Computed edits to a 66-residue minibinder against an ArsR family transcriptional regulator from Bacteroidota bacterium

Target, ArsR family transcriptional regulator (possibly one domain of it): MNTHTSIPKVQIAMEKCGYQSLHLMDDPDKLKRVARLMKTVGHPSRILIIDLLLEQDRLPVKDIYEAVDISQSSASQHLKALEDVGILISEREGKHICYMIQNNQVRNLLGCVTACTDC
Starting binder: QSKEEEFAELLERLSNSESDDETVRIVLEIQRFFQRVGFPEAKKEGDPKAFRIFAIMKALFNLAAQ

Every structure and every outcome reported here was computed; nothing was measured, and whether any of these designs binds is unknown.

The binder sat on a largely greasy surface of the target, made by helix residues including L24, M25, L31, V34, A35, L37, M38, V41, G42, I47 and L48, with L109, L110 and V113 from a later helix. Charged K30, K39 and D51 lay among them. In the starting model, binder helix 4 supplied most of the contact: I53, I56, M57, L60, F61, L63 and A64 all lay against hydrophobic target residues, while R52 formed a salt bridge with target D51. Binder L14, T23, V24, V27 and L28 covered the region around target M25, L31, A35 and M38. The backbones of binder L14, S15 and S17 hydrogen-bonded to target K39, and those of A65 and Q66 to target K30.

Each variant below was compared with the parent sequence, meaning the best design up to that point.

The first variant carried the edit A59S, in helix 4 of the binder, where A59 rested against target V113. It scored level with the parent sequence, which was kept. S59 made only light contact with target L109, L110 and V113. The added hydroxyl probably found no firm partner there.

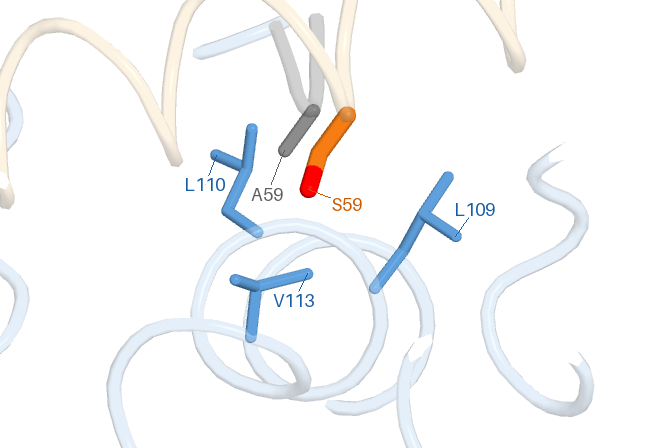
Close-up of A59S, with the old side chain in gray, the new one in orange and target residues L109, L110 and V113 in blue. The close-ups each come from a single predicted structure, whose polar contacts are dashed; the text goes by what most predictions agree on, which may be fewer bonds.

Next came F61Q, also in helix 4. The F61 ring lay among target L22, L24, V34 and M38. This variant scored below the parent sequence, which stayed in place. The model no longer placed the binder with confidence, so no new contacts could be read. A polar amide was probably a poor substitute for an aromatic ring in so greasy a setting.

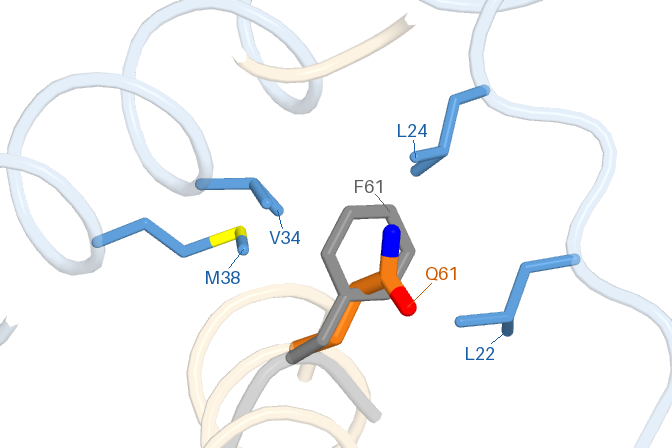
Close-up of F61Q with target residues L22, L24, V34 and M38.

The edit F39P fell in the short helix 3, where F39 had no lasting contact with the target. No real change was predicted, and the parent sequence was retained. P39 only grazed target T117, which fits a position that was contributing little in either form.

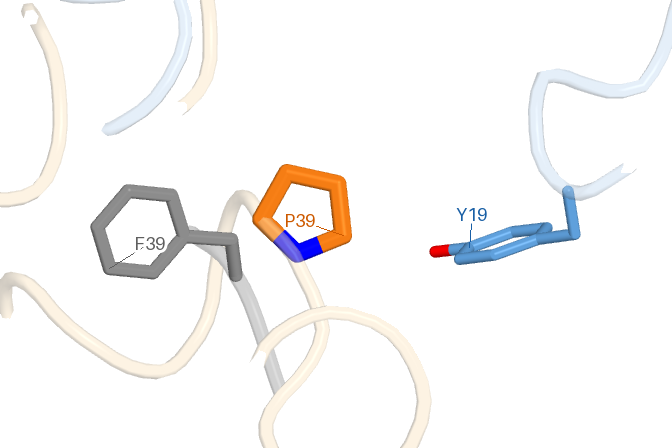
Close-up of F39P with target residue Y19.

In M57L, the edit replaced a helix 4 methionine that touched target M38, V41, G42 and I47. The change was predicted to diminish binding, and the parent sequence was kept. The complex was again not modelled confidently, leaving no contacts to compare. Leucine is also hydrophobic, so the loss may reflect methionine's longer, more flexible side chain.

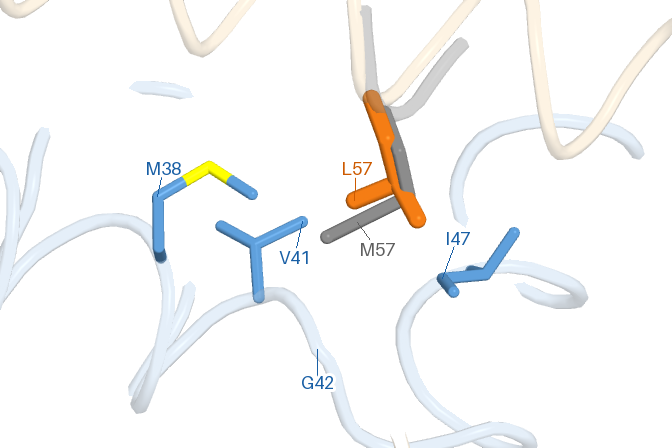
Close-up of M57L with target residues M38, V41, G42 and I47.

Q35R changed a helix 2 residue that made slight contact with target S21. The variant scored about even with the parent sequence, which was not replaced. R35 lightly touched target L22 instead, while binder F39 and A59 picked up contacts with target V113 and L110. The added positive charge found no acidic partner in the model, a likely reason for the flat result.

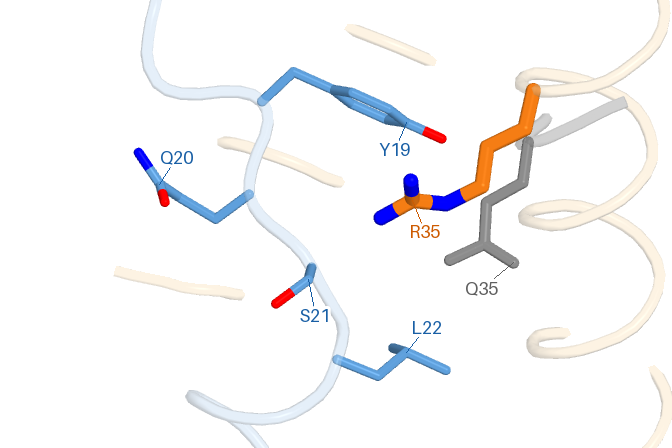
Close-up of Q35R with target residues Y19, Q20, S21 and L22.

F39L returned to helix 3 and to the phenylalanine without a steady target contact. It scored far above the parent sequence and became the new parent. L39 now rested against target V113. A plausible reason is that the smaller, flexible leucine settled against this hydrophobic residue more readily than the bulky ring had.

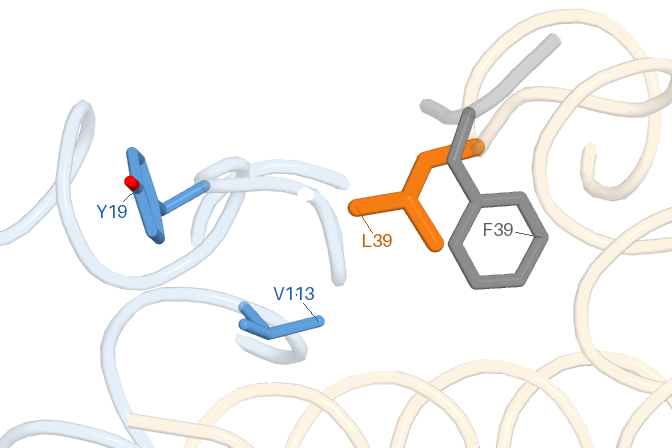
Close-up of F39L with target residues Y19 and V113.

L60T, in helix 4, was made on that new parent. L60 had lain against target V41, I87 and L110. The edit was predicted to boost binding, and the variant became the parent sequence. T60 touched target L37, M38 and V41, giving up I87 and L110. Elsewhere, binder L39 gained target C119, A64 gained L37, and K43 lost T117. Threonine's smaller size may have eased the packing, but these mixed contacts do not clearly explain the gain.

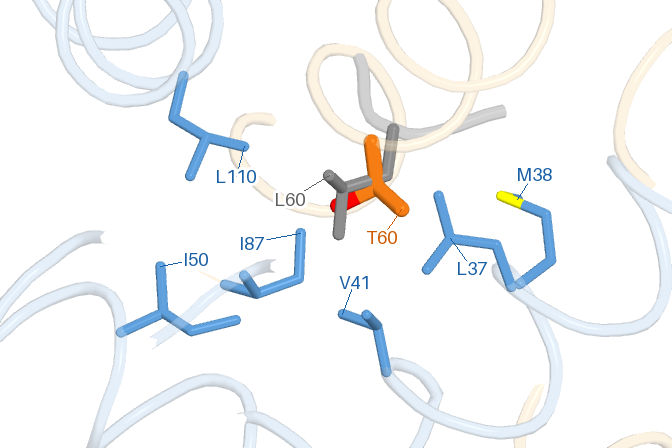
Close-up of L60T with target residues L37, M38, V41, I50, I87 and L110.

The edit L63G removed a helix 4 side chain that touched target V106 and L109. The variant scored below the parent sequence, which was kept. G63 had only a faint contact with L109, and binder L28, A55 and A64 lost contacts with target L31, T114 and L37. Glycine has no side chain to cover a greasy surface, and it also tends to loosen helices.

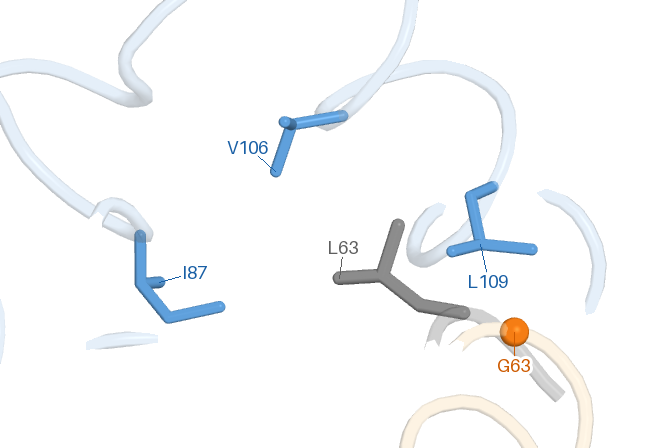
Close-up of L63G with target residues I87, V106 and L109.

Q35E revisited helix 2, where Q35 now lightly touched target V10. The result was a tie, and the parent sequence stood. E35 had no lasting target contact, although binder F61 gained one with target L22. With positive and negative charge both tried here, the position appeared too loosely engaged for charge to matter.

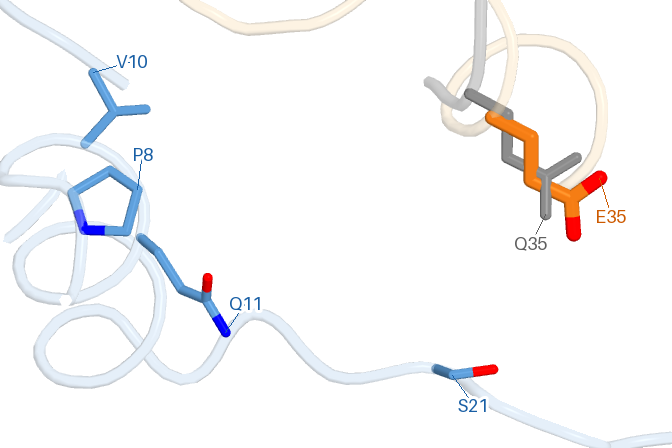
Close-up of Q35E with target residues P8, V10, Q11 and S21.

F34W enlarged a helix 2 aromatic that lightly touched target V10 and M38. Predicted binding was essentially unchanged, and the edit was not carried forward. W34 sat more firmly on M38, and binder I30 gained contact with the same residue. The extra aromatic surface perhaps added little because M38 was already well covered by other binder residues.

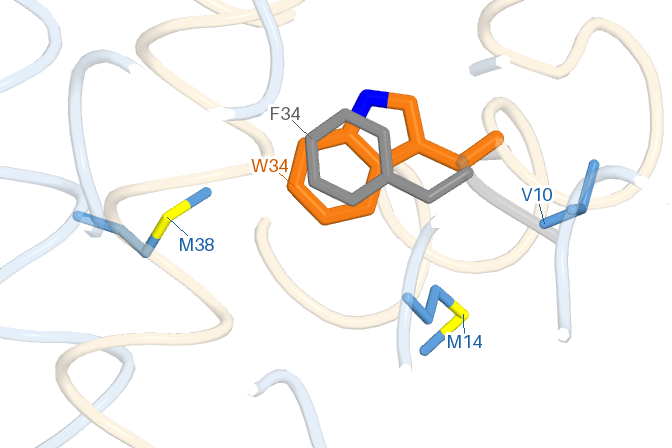
Close-up of F34W with target residues V10, M14 and M38.

The edit R36H altered a helix 2 residue that had no steady contact with the target. The variant matched the parent sequence, which remained. H36 made no steady contact either, though binder F61 gained target L22. A side chain that stays clear of the target has little direct influence on it.

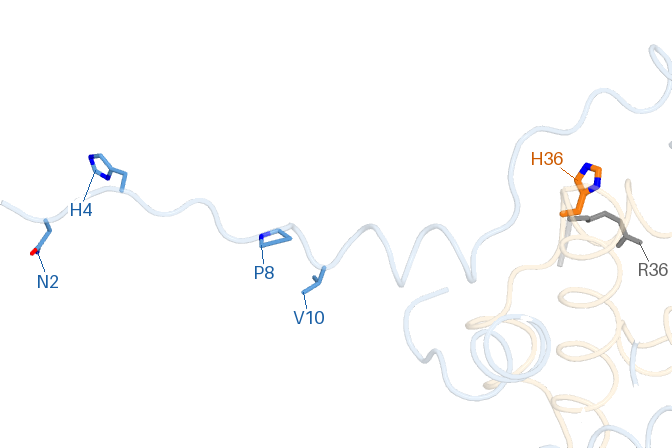
Close-up of R36H with target residues N2, H4, P8 and V10.

N62Q lengthened a helix 4 side chain that lay against target Y19. It scored on a par with the parent sequence, which was kept. Q62 lost Y19 and touched L109 only lightly, while binder I56 gained target T114. Both residues carry the same polar amide, so a small effect is unsurprising.

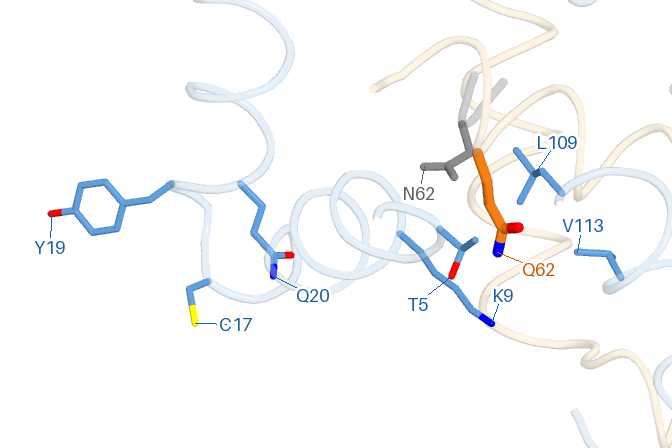
Close-up of N62Q with target residues T5, K9, C17, Y19, Q20, L109 and V113.

I56L exchanged one helix 4 aliphatic for another. I56 had touched target I47, I50 and D51. The variant scored far below the parent sequence, which was left unchanged. L56 kept I47 and I50 but lost D51. The two side chains are equal in size and greasiness, so their different branching probably mattered, though the one lost contact hardly accounts for so large a drop.

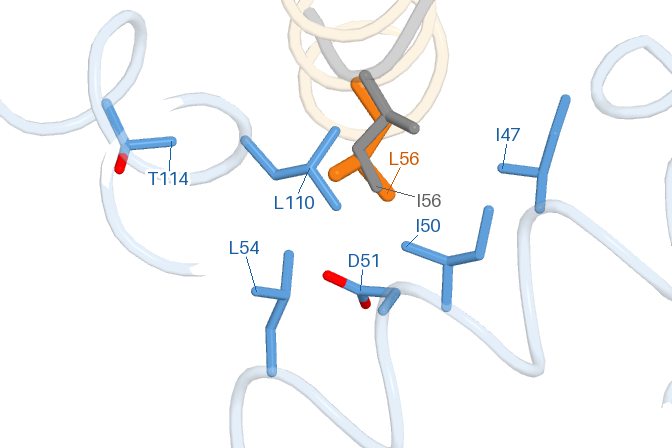
Close-up of I56L with target residues I47, I50, D51, L54, L110 and T114.

A59N returned to helix 4, where A59 now touched target L110 and V113. It scored above the parent sequence and replaced it. The N59 side chain hydrogen-bonded to the backbone of target L110 and lay against L109 and L110. Binder I56 gained target L54, while L39 lost C119 and A55 lost T114. The new hydrogen bond is the likeliest reason; S59, also polar, had formed none.

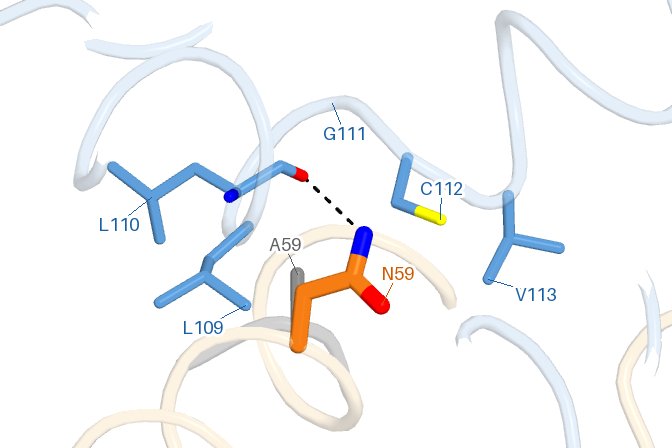
Close-up of A59N with target residues L109, L110, G111, C112 and V113.

F61L tested a second replacement for the helix 4 phenylalanine, which now touched target L24, V34 and M38. It was predicted to diminish binding, and the parent sequence was kept. L61 reached L22 and M38 but lost L24 and V34, and the backbone hydrogen bond from binder Q66 to target K30 disappeared. Leucine is greasy but smaller and not aromatic, so it probably filled the site less completely.

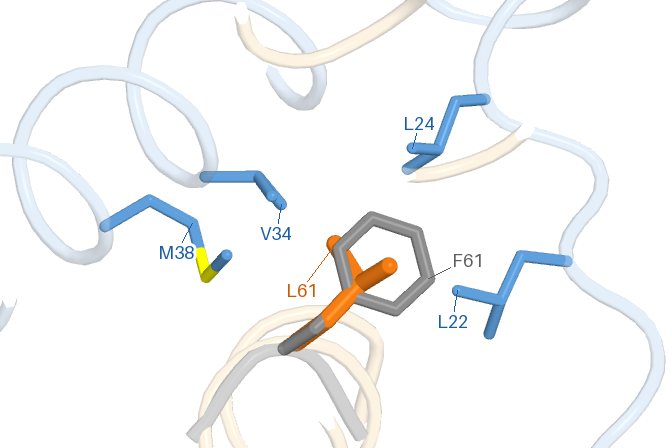
Close-up of F61L with target residues L22, L24, V34 and M38.

L14Q, in helix 1, replaced a leucine that lay against target M38 and K39 and whose backbone hydrogen-bonded to K39. The variant scored far below the parent sequence, which stayed. The complex was not modelled with confidence, so its contacts could not be judged. Putting a polar amide where a greasy side chain had met M38 was probably costly.

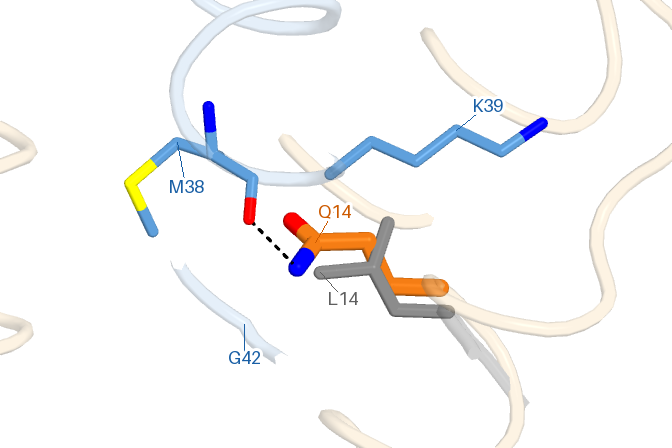
Close-up of L14Q with target residues M38, K39 and G42.

L28W enlarged a helix 2 leucine that touched target M25 and L31. Predicted binding dropped steeply, and the edit was not adopted. W28 kept M25 but lost L31. Tryptophan is hydrophobic too, so its bulk was the likelier problem.

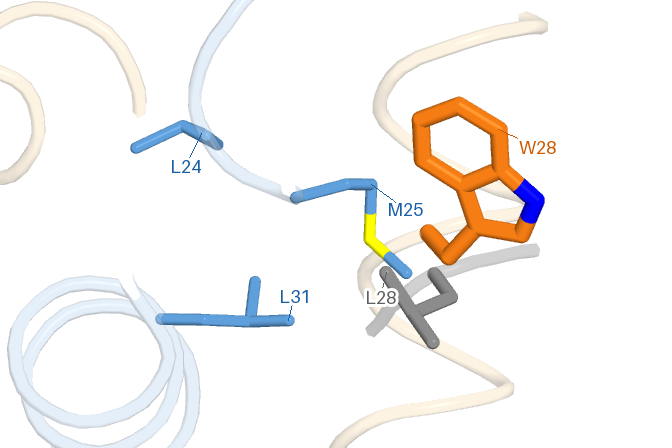
Close-up of L28W with target residues L24, M25 and L31.

The best design overall therefore carried F39L, L60T and A59N, and it scored far above the starting binder.

Final binder: QSKEEEFAELLERLSNSESDDETVRIVLEIQRFFQRVGLPEAKKEGDPKAFRIFAIMKNTFNLAAQ

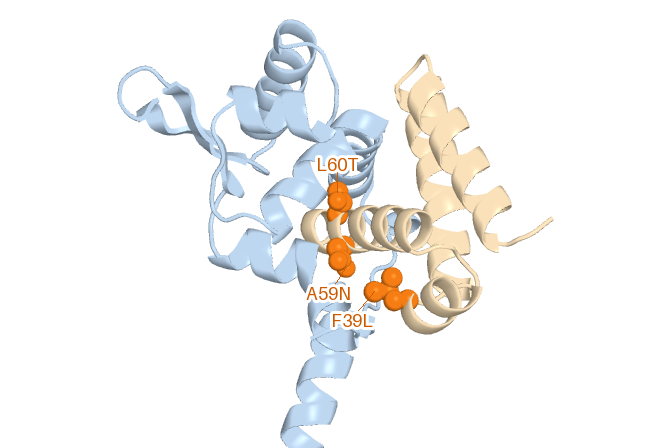
The whole final complex, with the target in pale blue, the binder in pale orange and the side chains that differ from the start as orange spheres.

The predictions favored a binder that covers this target's greasy helices with closely fitted side chains. Around target M38, they favored leucine at binder position 14, methionine at 57 and phenylalanine at 61, where neither glutamine nor leucine sufficed. They also favored isoleucine at 56 against target I47, I50 and D51, and leucine at 28 against M25 and L31. Leucine at 63 was preferred to glycine beside L109.

Near the target's later helix, leucine at 39 was favored over phenylalanine or proline, and asparagine at 59, able to hydrogen-bond to the L110 backbone, over alanine; serine there brought no gain. Threonine was favored over leucine at 60, for reasons that remain unclear. Positions 34, 35, 36 and 62 tolerated the edits tried. The patterns to avoid were polar replacements at 14 and 61, lost side-chain volume at 63, added bulk at 28, and the assumption that one greasy residue can stand in for another.